Target, peptidyl-tRNA hydrolase from Alphaproteobacteria: MRLYAVLRGDLIMSEGKSNAQAGHAYVDALLLSLTDPDPEIRARAEAYAALRPGTKICLDGGGHARLERLADRFEATGIPCARIVDQGHVEPPHFDGSPVLTALGVGPFLKSDTPRALRRLSMWRGGARGRCAMS

Starting minibinder: GDDDDDDDEDEALKLAEELSAGFEGDDLAVNIARRRAALERLRAQGRSRRFQRRLLRLYAYRLMREARRRGDEARLAEIHAAYTPLFASIQ

Computed backbone of the complex, before any changes:
């Protein structure tokens, strides 16, 4: 059973900022699924919550347009998905206080039920600035 | 496999387009009546429970997303209450 976060790989974010966006994605995806009108989605969310901790996957979604296409695809195919929009944050160059889509939260799923669109994404290794910090 | 997942997505999108005619208003009673009719057609066609649940979820999620954008908790509760019996009918 896995819960997914898809982060903006093109944004310059501190480690703290990117960690917080992933945290928002996981929490909102789980809360969304726990309150889903479909009892099968609720049951999966409850089973995931009982694991303590459940497996969490963090993926690089690339840019804004790609995250929007993924979210639209999940909605159009009945897959629970939370959009994480950062508002009121000012941190140049990408954050001027206006709304910024920073992440998606998706799931939870059994590993075998993970959407193909998620399986194709690379693991998160940091945003544009953070990639050079790997040692 | 992967081909089966793609076919299910295409079928869901095609059916959503057919059933979206006249959906433009927020009238939940009309929405529910159209979705109940769609489920009856899918059952008559022998469509899987998984496919029926996915179709209902895409319709519910569309309405819920708009209500969340507005911060309209009362509307979210209405949508949840209206769709719960439709999901129960698939079991």

The site combined an acidic, proline-containing stretch of the target (Asp36 to Glu40), a helix end and loop (Ala76 to Pro80), and nearby arginines. Binder helix 3 spanned the first two patches, helix 4 lay against target Pro37, and the acidic N-terminus and helix 1 reached target Arg116 and Arg73. All structures and binding effects here are model predictions, and experiments might disagree. The starting design was the first reference.

## Variant 1

D6Q+L13I+R57N+R62K greatly reduced predicted binding. In the reference, binder Arg57 paired with target Asp38 and hydrogen-bonded to the target's Gly78 backbone. Asparagine is shorter and uncharged, a plausible cause, although the variant had no reliable pose to inspect.

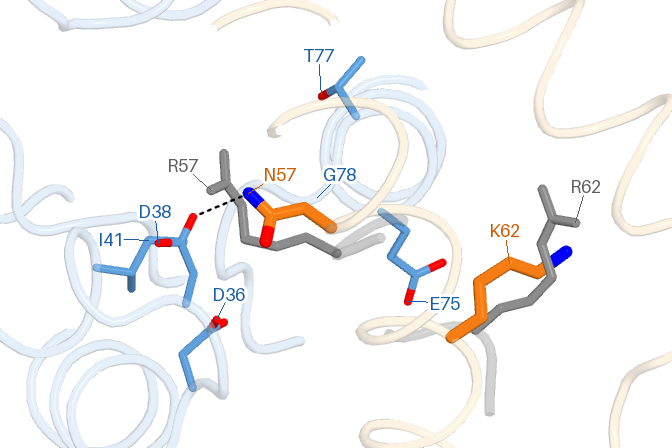
R57N and R62K near target Asp38, Glu75 and Gly78, with old side chains gray, new ones orange and target residues blue. Throughout, dashed lines are the polar contacts of just the one model drawn; the text follows the consensus of the predictions, so the two can differ.

## Variant 2

For R53G+R54N+R57K+Y61N, the predicted effect was strongly negative, and the binder could not be placed with confidence. Glycine removed the charge that binder Arg53 had offered target Asp38 and Glu40, while asparagine lacked the ring that binder Tyr61 had laid across target Gly78 to Pro80. Several losses probably added up.

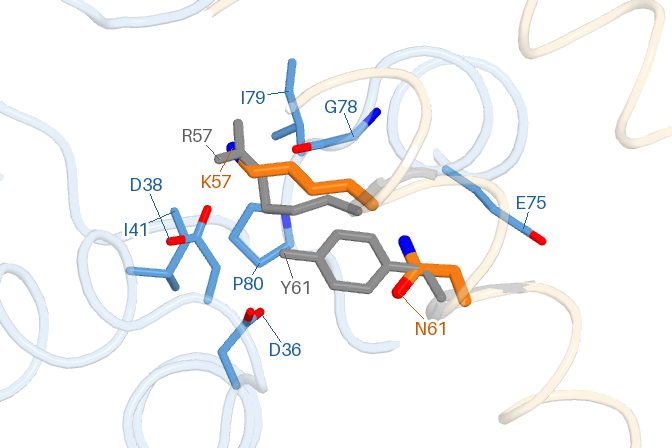
R57K and Y61N, overlaid on the reference pose, near target Asp36, Asp38 and Gly78.

## Variant 3

D5E+E9D+L58I+T84S improved predicted binding and became the reference. Binder Leu58 had packed against target Ala76, and the beta-branched isoleucine also reached target Thr77, perhaps fitting that helix end better. Yet binder Asp9 lost glutamate's salt bridge to target Arg73, and binder Glu5 approached the like-charged target Asp113, so the contacts explained the gain only partly.

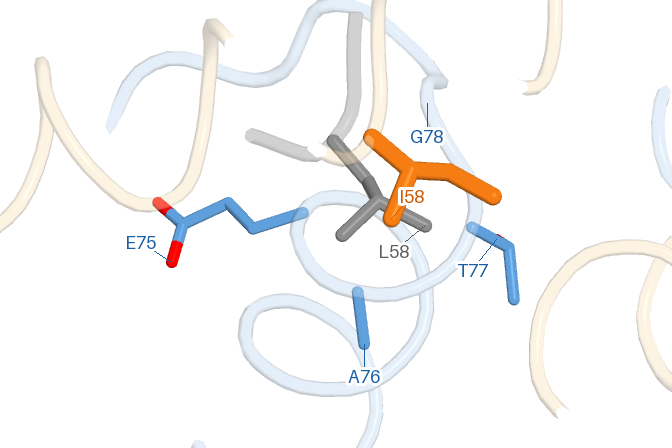
L58I beside target Ala76 and Thr77.

## Variant 4

Predicted binding was sharply reduced by D9E+I58L+Y59F+S84T, which undid three of the previous changes. Binder Glu9 recovered the bridge to target Arg73, binder Leu58 touched the same residues as isoleucine, and position 59 had no lasting contact either way. The contacts did not account for the drop.

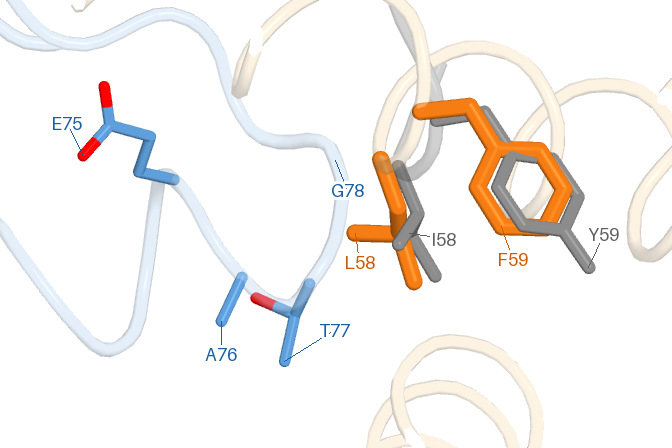
I58L and Y59F near target Ala76 and Thr77.

## Variant 5

E5K+L13Q+R53K+A60I had a large negative predicted effect. Binder Lys5 turned a repulsion into a salt bridge with target Asp113, and binder Ile60 packed on target Pro37. However, binder Lys53 kept arginine's salt bridges without its packing on target Glu40, and Gln13 put a polar group beside target Ala76. Those costs may have outweighed the new contacts.

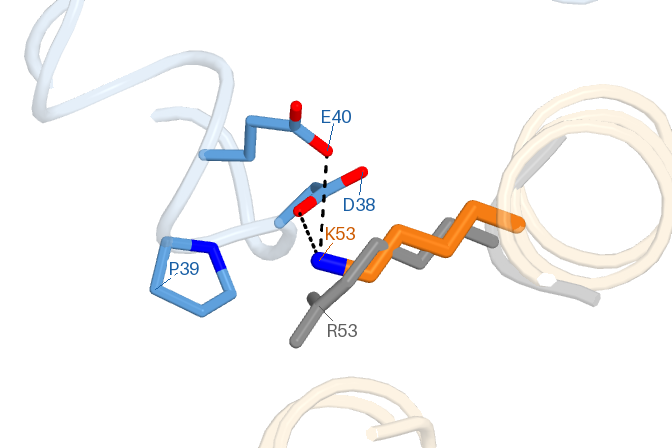
R53K beside target Asp38 and Glu40.

## Variant 6

With D10Q+R65K+H80T+F87M, predicted binding was essentially unchanged, and the reference stayed. The binder lost Asp10's bridge to target Arg73 and His80's hydrogen bond to the target's Thr35 backbone. Met87 covered target Pro37 and Asp38 but, unlike phenylalanine, missed Pro39. New hydrogen bonds from binder Ser84 to target Pro37 and Arg42 may have compensated.

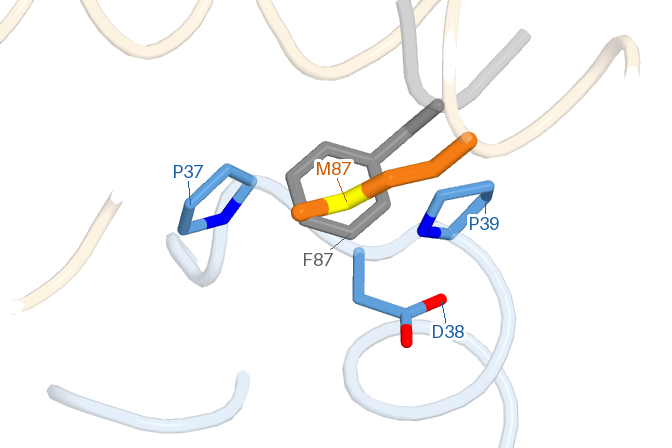
F87M against target Pro37, Asp38 and Pro39.

## Variant 7

The predicted effect of E5K+D9E+Y61Q+R65D was heavily negative. Binder Gln61 lost tyrosine's hydrogen bond to target Asp36 and its packing on target Ile79 and Pro80. Binder Asp65 replaced a salt bridge to target Glu75 with like charges side by side. Either could have hurt.

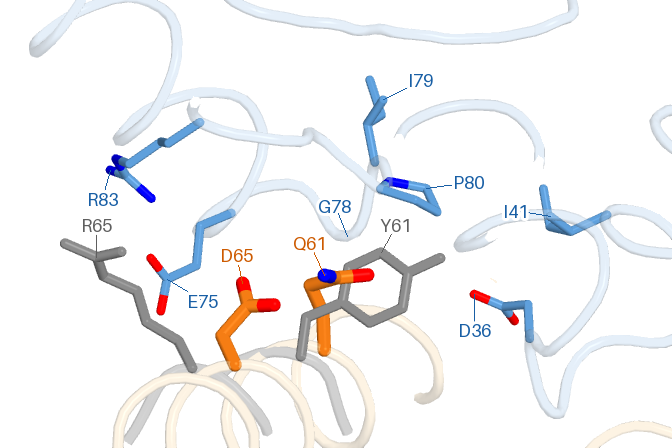
Y61Q and R65D near target Asp36, Glu75 and Pro80.

## Variant 8

D9S+Y61M+R65K+H80Q left predicted binding much reduced. Binder Met61, having neither ring nor hydroxyl, gave up tyrosine's contacts and touched target Pro37 instead. The pose shifted, separating binder Arg54 from target Thr77 and breaking binder Arg57's bridge to target Asp38. Since R65K had been tolerated in variant 6, the missing tyrosine was a likelier suspect.

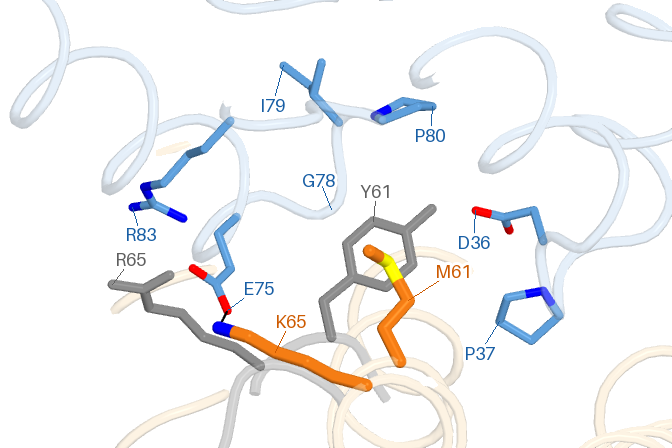
Y61M and R65K near target Asp36, Pro37 and Glu75.

## Variant 9

E5I+L13Y+I58L+M64F was strongly negative for predicted binding, with no dependable pose. Binder Leu13 had grazed target Arg73 and Ala76, and Met64 had rested on target Pro37. Rigid aromatic rings may have crowded those spots, though the return to Leu58 could also have contributed.

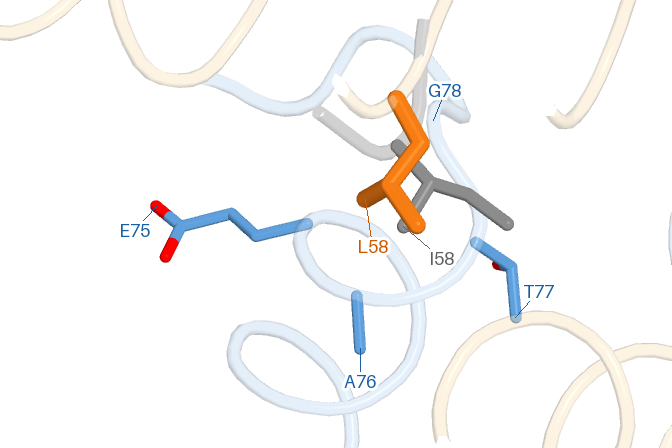
I58L beside target Ala76 and Thr77.

## Variant 10

The predicted effect of D8E+E17D+R54K+S89T was positive, making this the new reference. Only binder position 54 had steady target contacts: lysine kept arginine's hydrogen bond to the target's Thr77 backbone but shed its packing. Elsewhere, binder Glu5 paired with target Arg119 and binder Leu13 reached target Thr77. A small resettling may have helped, but no single change could be credited.

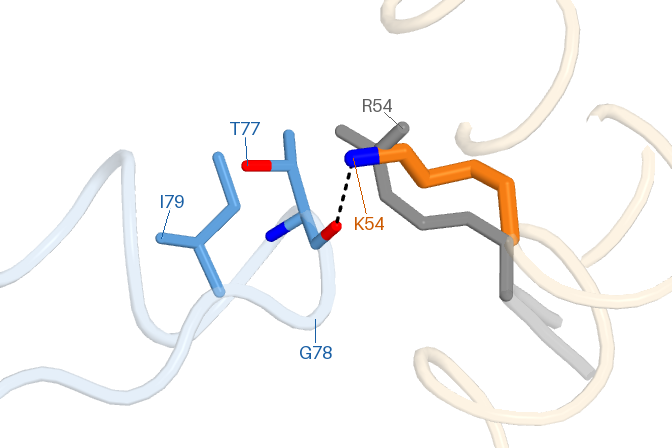
R54K beside target Thr77 and Gly78.

## Variant 11

D3E+L13Y+S84L+F87L reduced predicted binding severely and yielded no trustworthy pose. In this reference, binder Ser84 hydrogen-bonded to target Arg42 and the Pro37 backbone, which a leucine side chain cannot do. Tyrosine again added bulk at binder position 13, beside target Ala76 and Thr77.

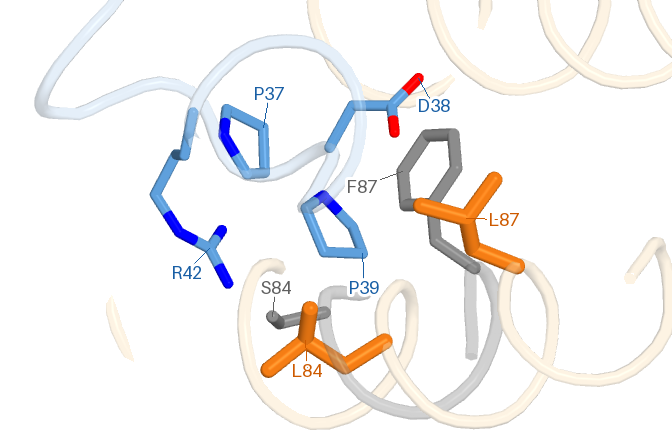
F87L and S84L near target Pro37, Pro39 and Arg42.

## Variant 12

Predicted binding was reduced with D6N+D9E+L13F+F87M. Neutral Asn6 lost the binder's bridge to target Arg120, and binder Glu5 parted from target Arg119. Binder Glu9 gained target Arg73, but both it and Phe13 lost target Thr77. As F87M had been tolerated in variant 6, the helix 1 changes seemed more likely responsible.

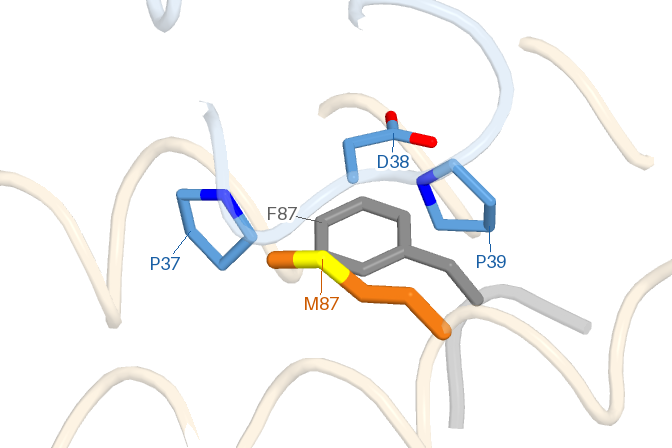
F87M beside target Pro37, Asp38 and Pro39.

## Variant 13

D2G+D3L+E24D+F87L had a roughly neutral predicted effect and was not carried forward. Binder Leu3 gave up aspartate's bridge to target Arg116, while binder Leu87 still covered target Pro37 and Asp38. That bridge and the contact with target Pro39 appeared dispensable, and F87L alone probably did not explain variant 11.

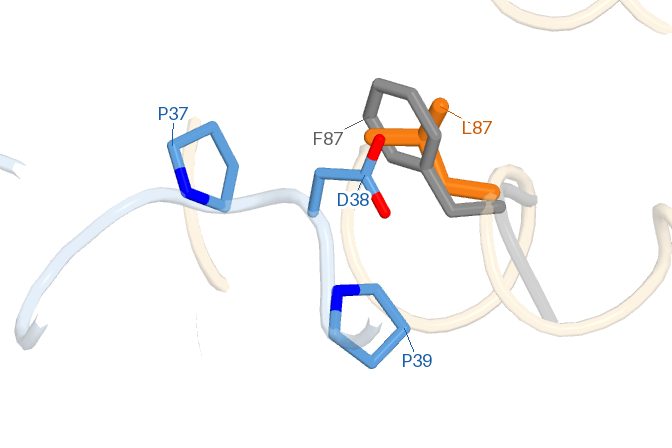
F87L against target Pro37, Asp38 and Pro39.

## Variant 14

With D9H+L13V+R53N+R57S, predicted binding was drastically reduced, and no convincing pose emerged. Both binder arginines that had paired with target Asp38 became short and neutral, which probably left this acidic patch poorly matched. The helix 1 changes also altered two residues that had packed on target Thr77.

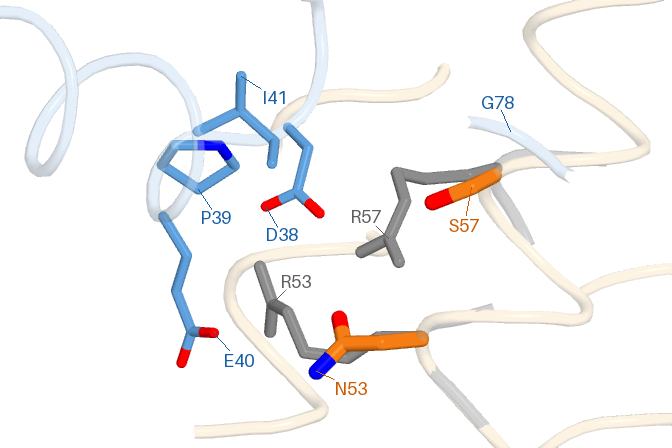
R57S and R53N, overlaid on the reference pose, near target Asp38, Glu40 and Gly78.

## Variant 15

D3Y+E5L+L13M+F87N produced a large negative predicted effect. The binder lost the carboxylates that had paired with target Arg116 and Arg119, exchanged Leu13 for a more flexible chain, and put a small polar residue where Phe87 had covered target prolines. Without a credible pose, these costs could not be separated.

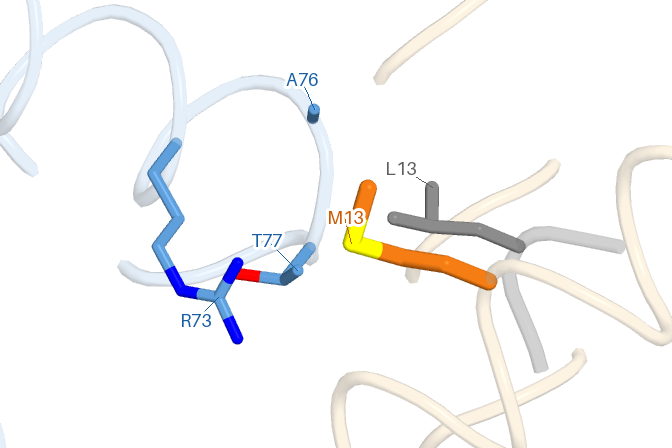
L13M near target Arg73, Ala76 and Thr77.

## Variant 16

For D10E+K54Q+Y83S+F87H, predicted binding was greatly reduced, and the pose was again uncertain. Binder Gln54 lacked the charge lysine had placed near the target's Thr77 backbone, where a helix end tends to favor cations. Ser83 and His87 also offered less nonpolar surface to target Pro37. Either might have contributed.

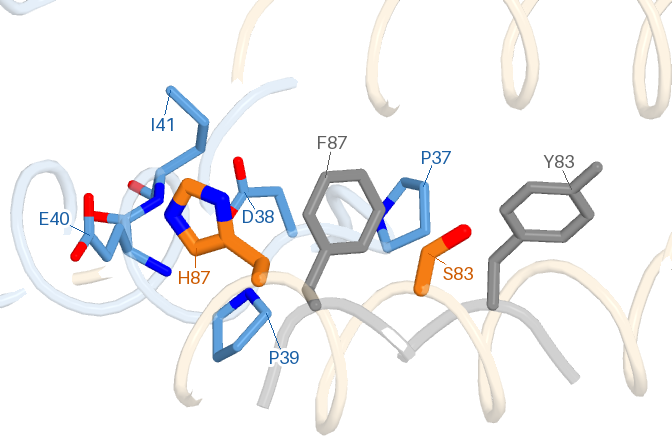
F87H and Y83S, overlaid on the reference pose, near target Pro37, Asp38 and Pro39.

## The resulting design

Variant 10 was the best overall, with a confidently modelled interface and improved predicted binding over the start. It carried D5E+D8E+E9D+E17D+R54K+L58I+T84S+S89T.

Final sequence: GDDDEDDEDDEALKLADELSAGFEGDDLAVNIARRRAALERLRAQGRSRRFQRKLLRIYAYRLMREARRRGDEARLAEIHAAYSPLFATIQ

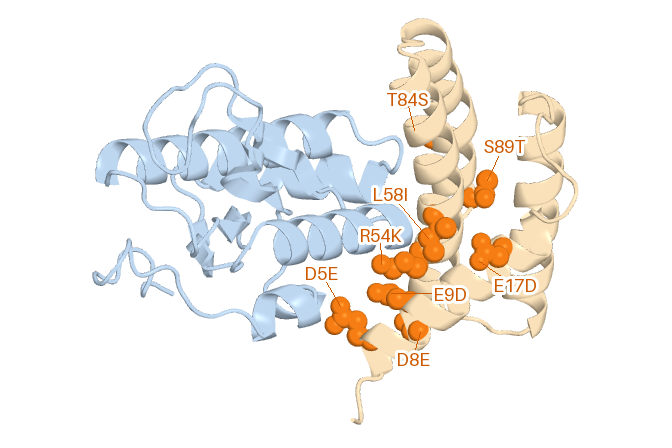
The final complex, with the target pale blue, the binder pale orange and side chains differing from the start as orange spheres.

Because changes always came in groups, the preferences at individual positions remained inferences. On binder helix 3, the predictions favored arginines at 53 and 57 facing target Asp38 and Glu40, and Tyr61 linking target Asp36 to the Gly78 loop. Every variant replacing one of these did much worse. Around target Thr77, the favored binder set was Asp9, Leu13, Lys54 and Ile58, and no variant replacing Leu13 matched its reference.

On binder helix 4, the predictions favored a small hydrogen-bonding residue at 84 and a hydrophobic one at 87 over target Pro37, where methionine or leucine could stand in for phenylalanine. Acidic binder residues at 5 and 6 suited target Arg119 and Arg120, while those at 2, 3 and 10 seemed more expendable. The predictions argued against removing the central arginines or tyrosine, and against aromatic bulk at binder position 13, an acid at 65 beside target Glu75, or a polar side chain at 87.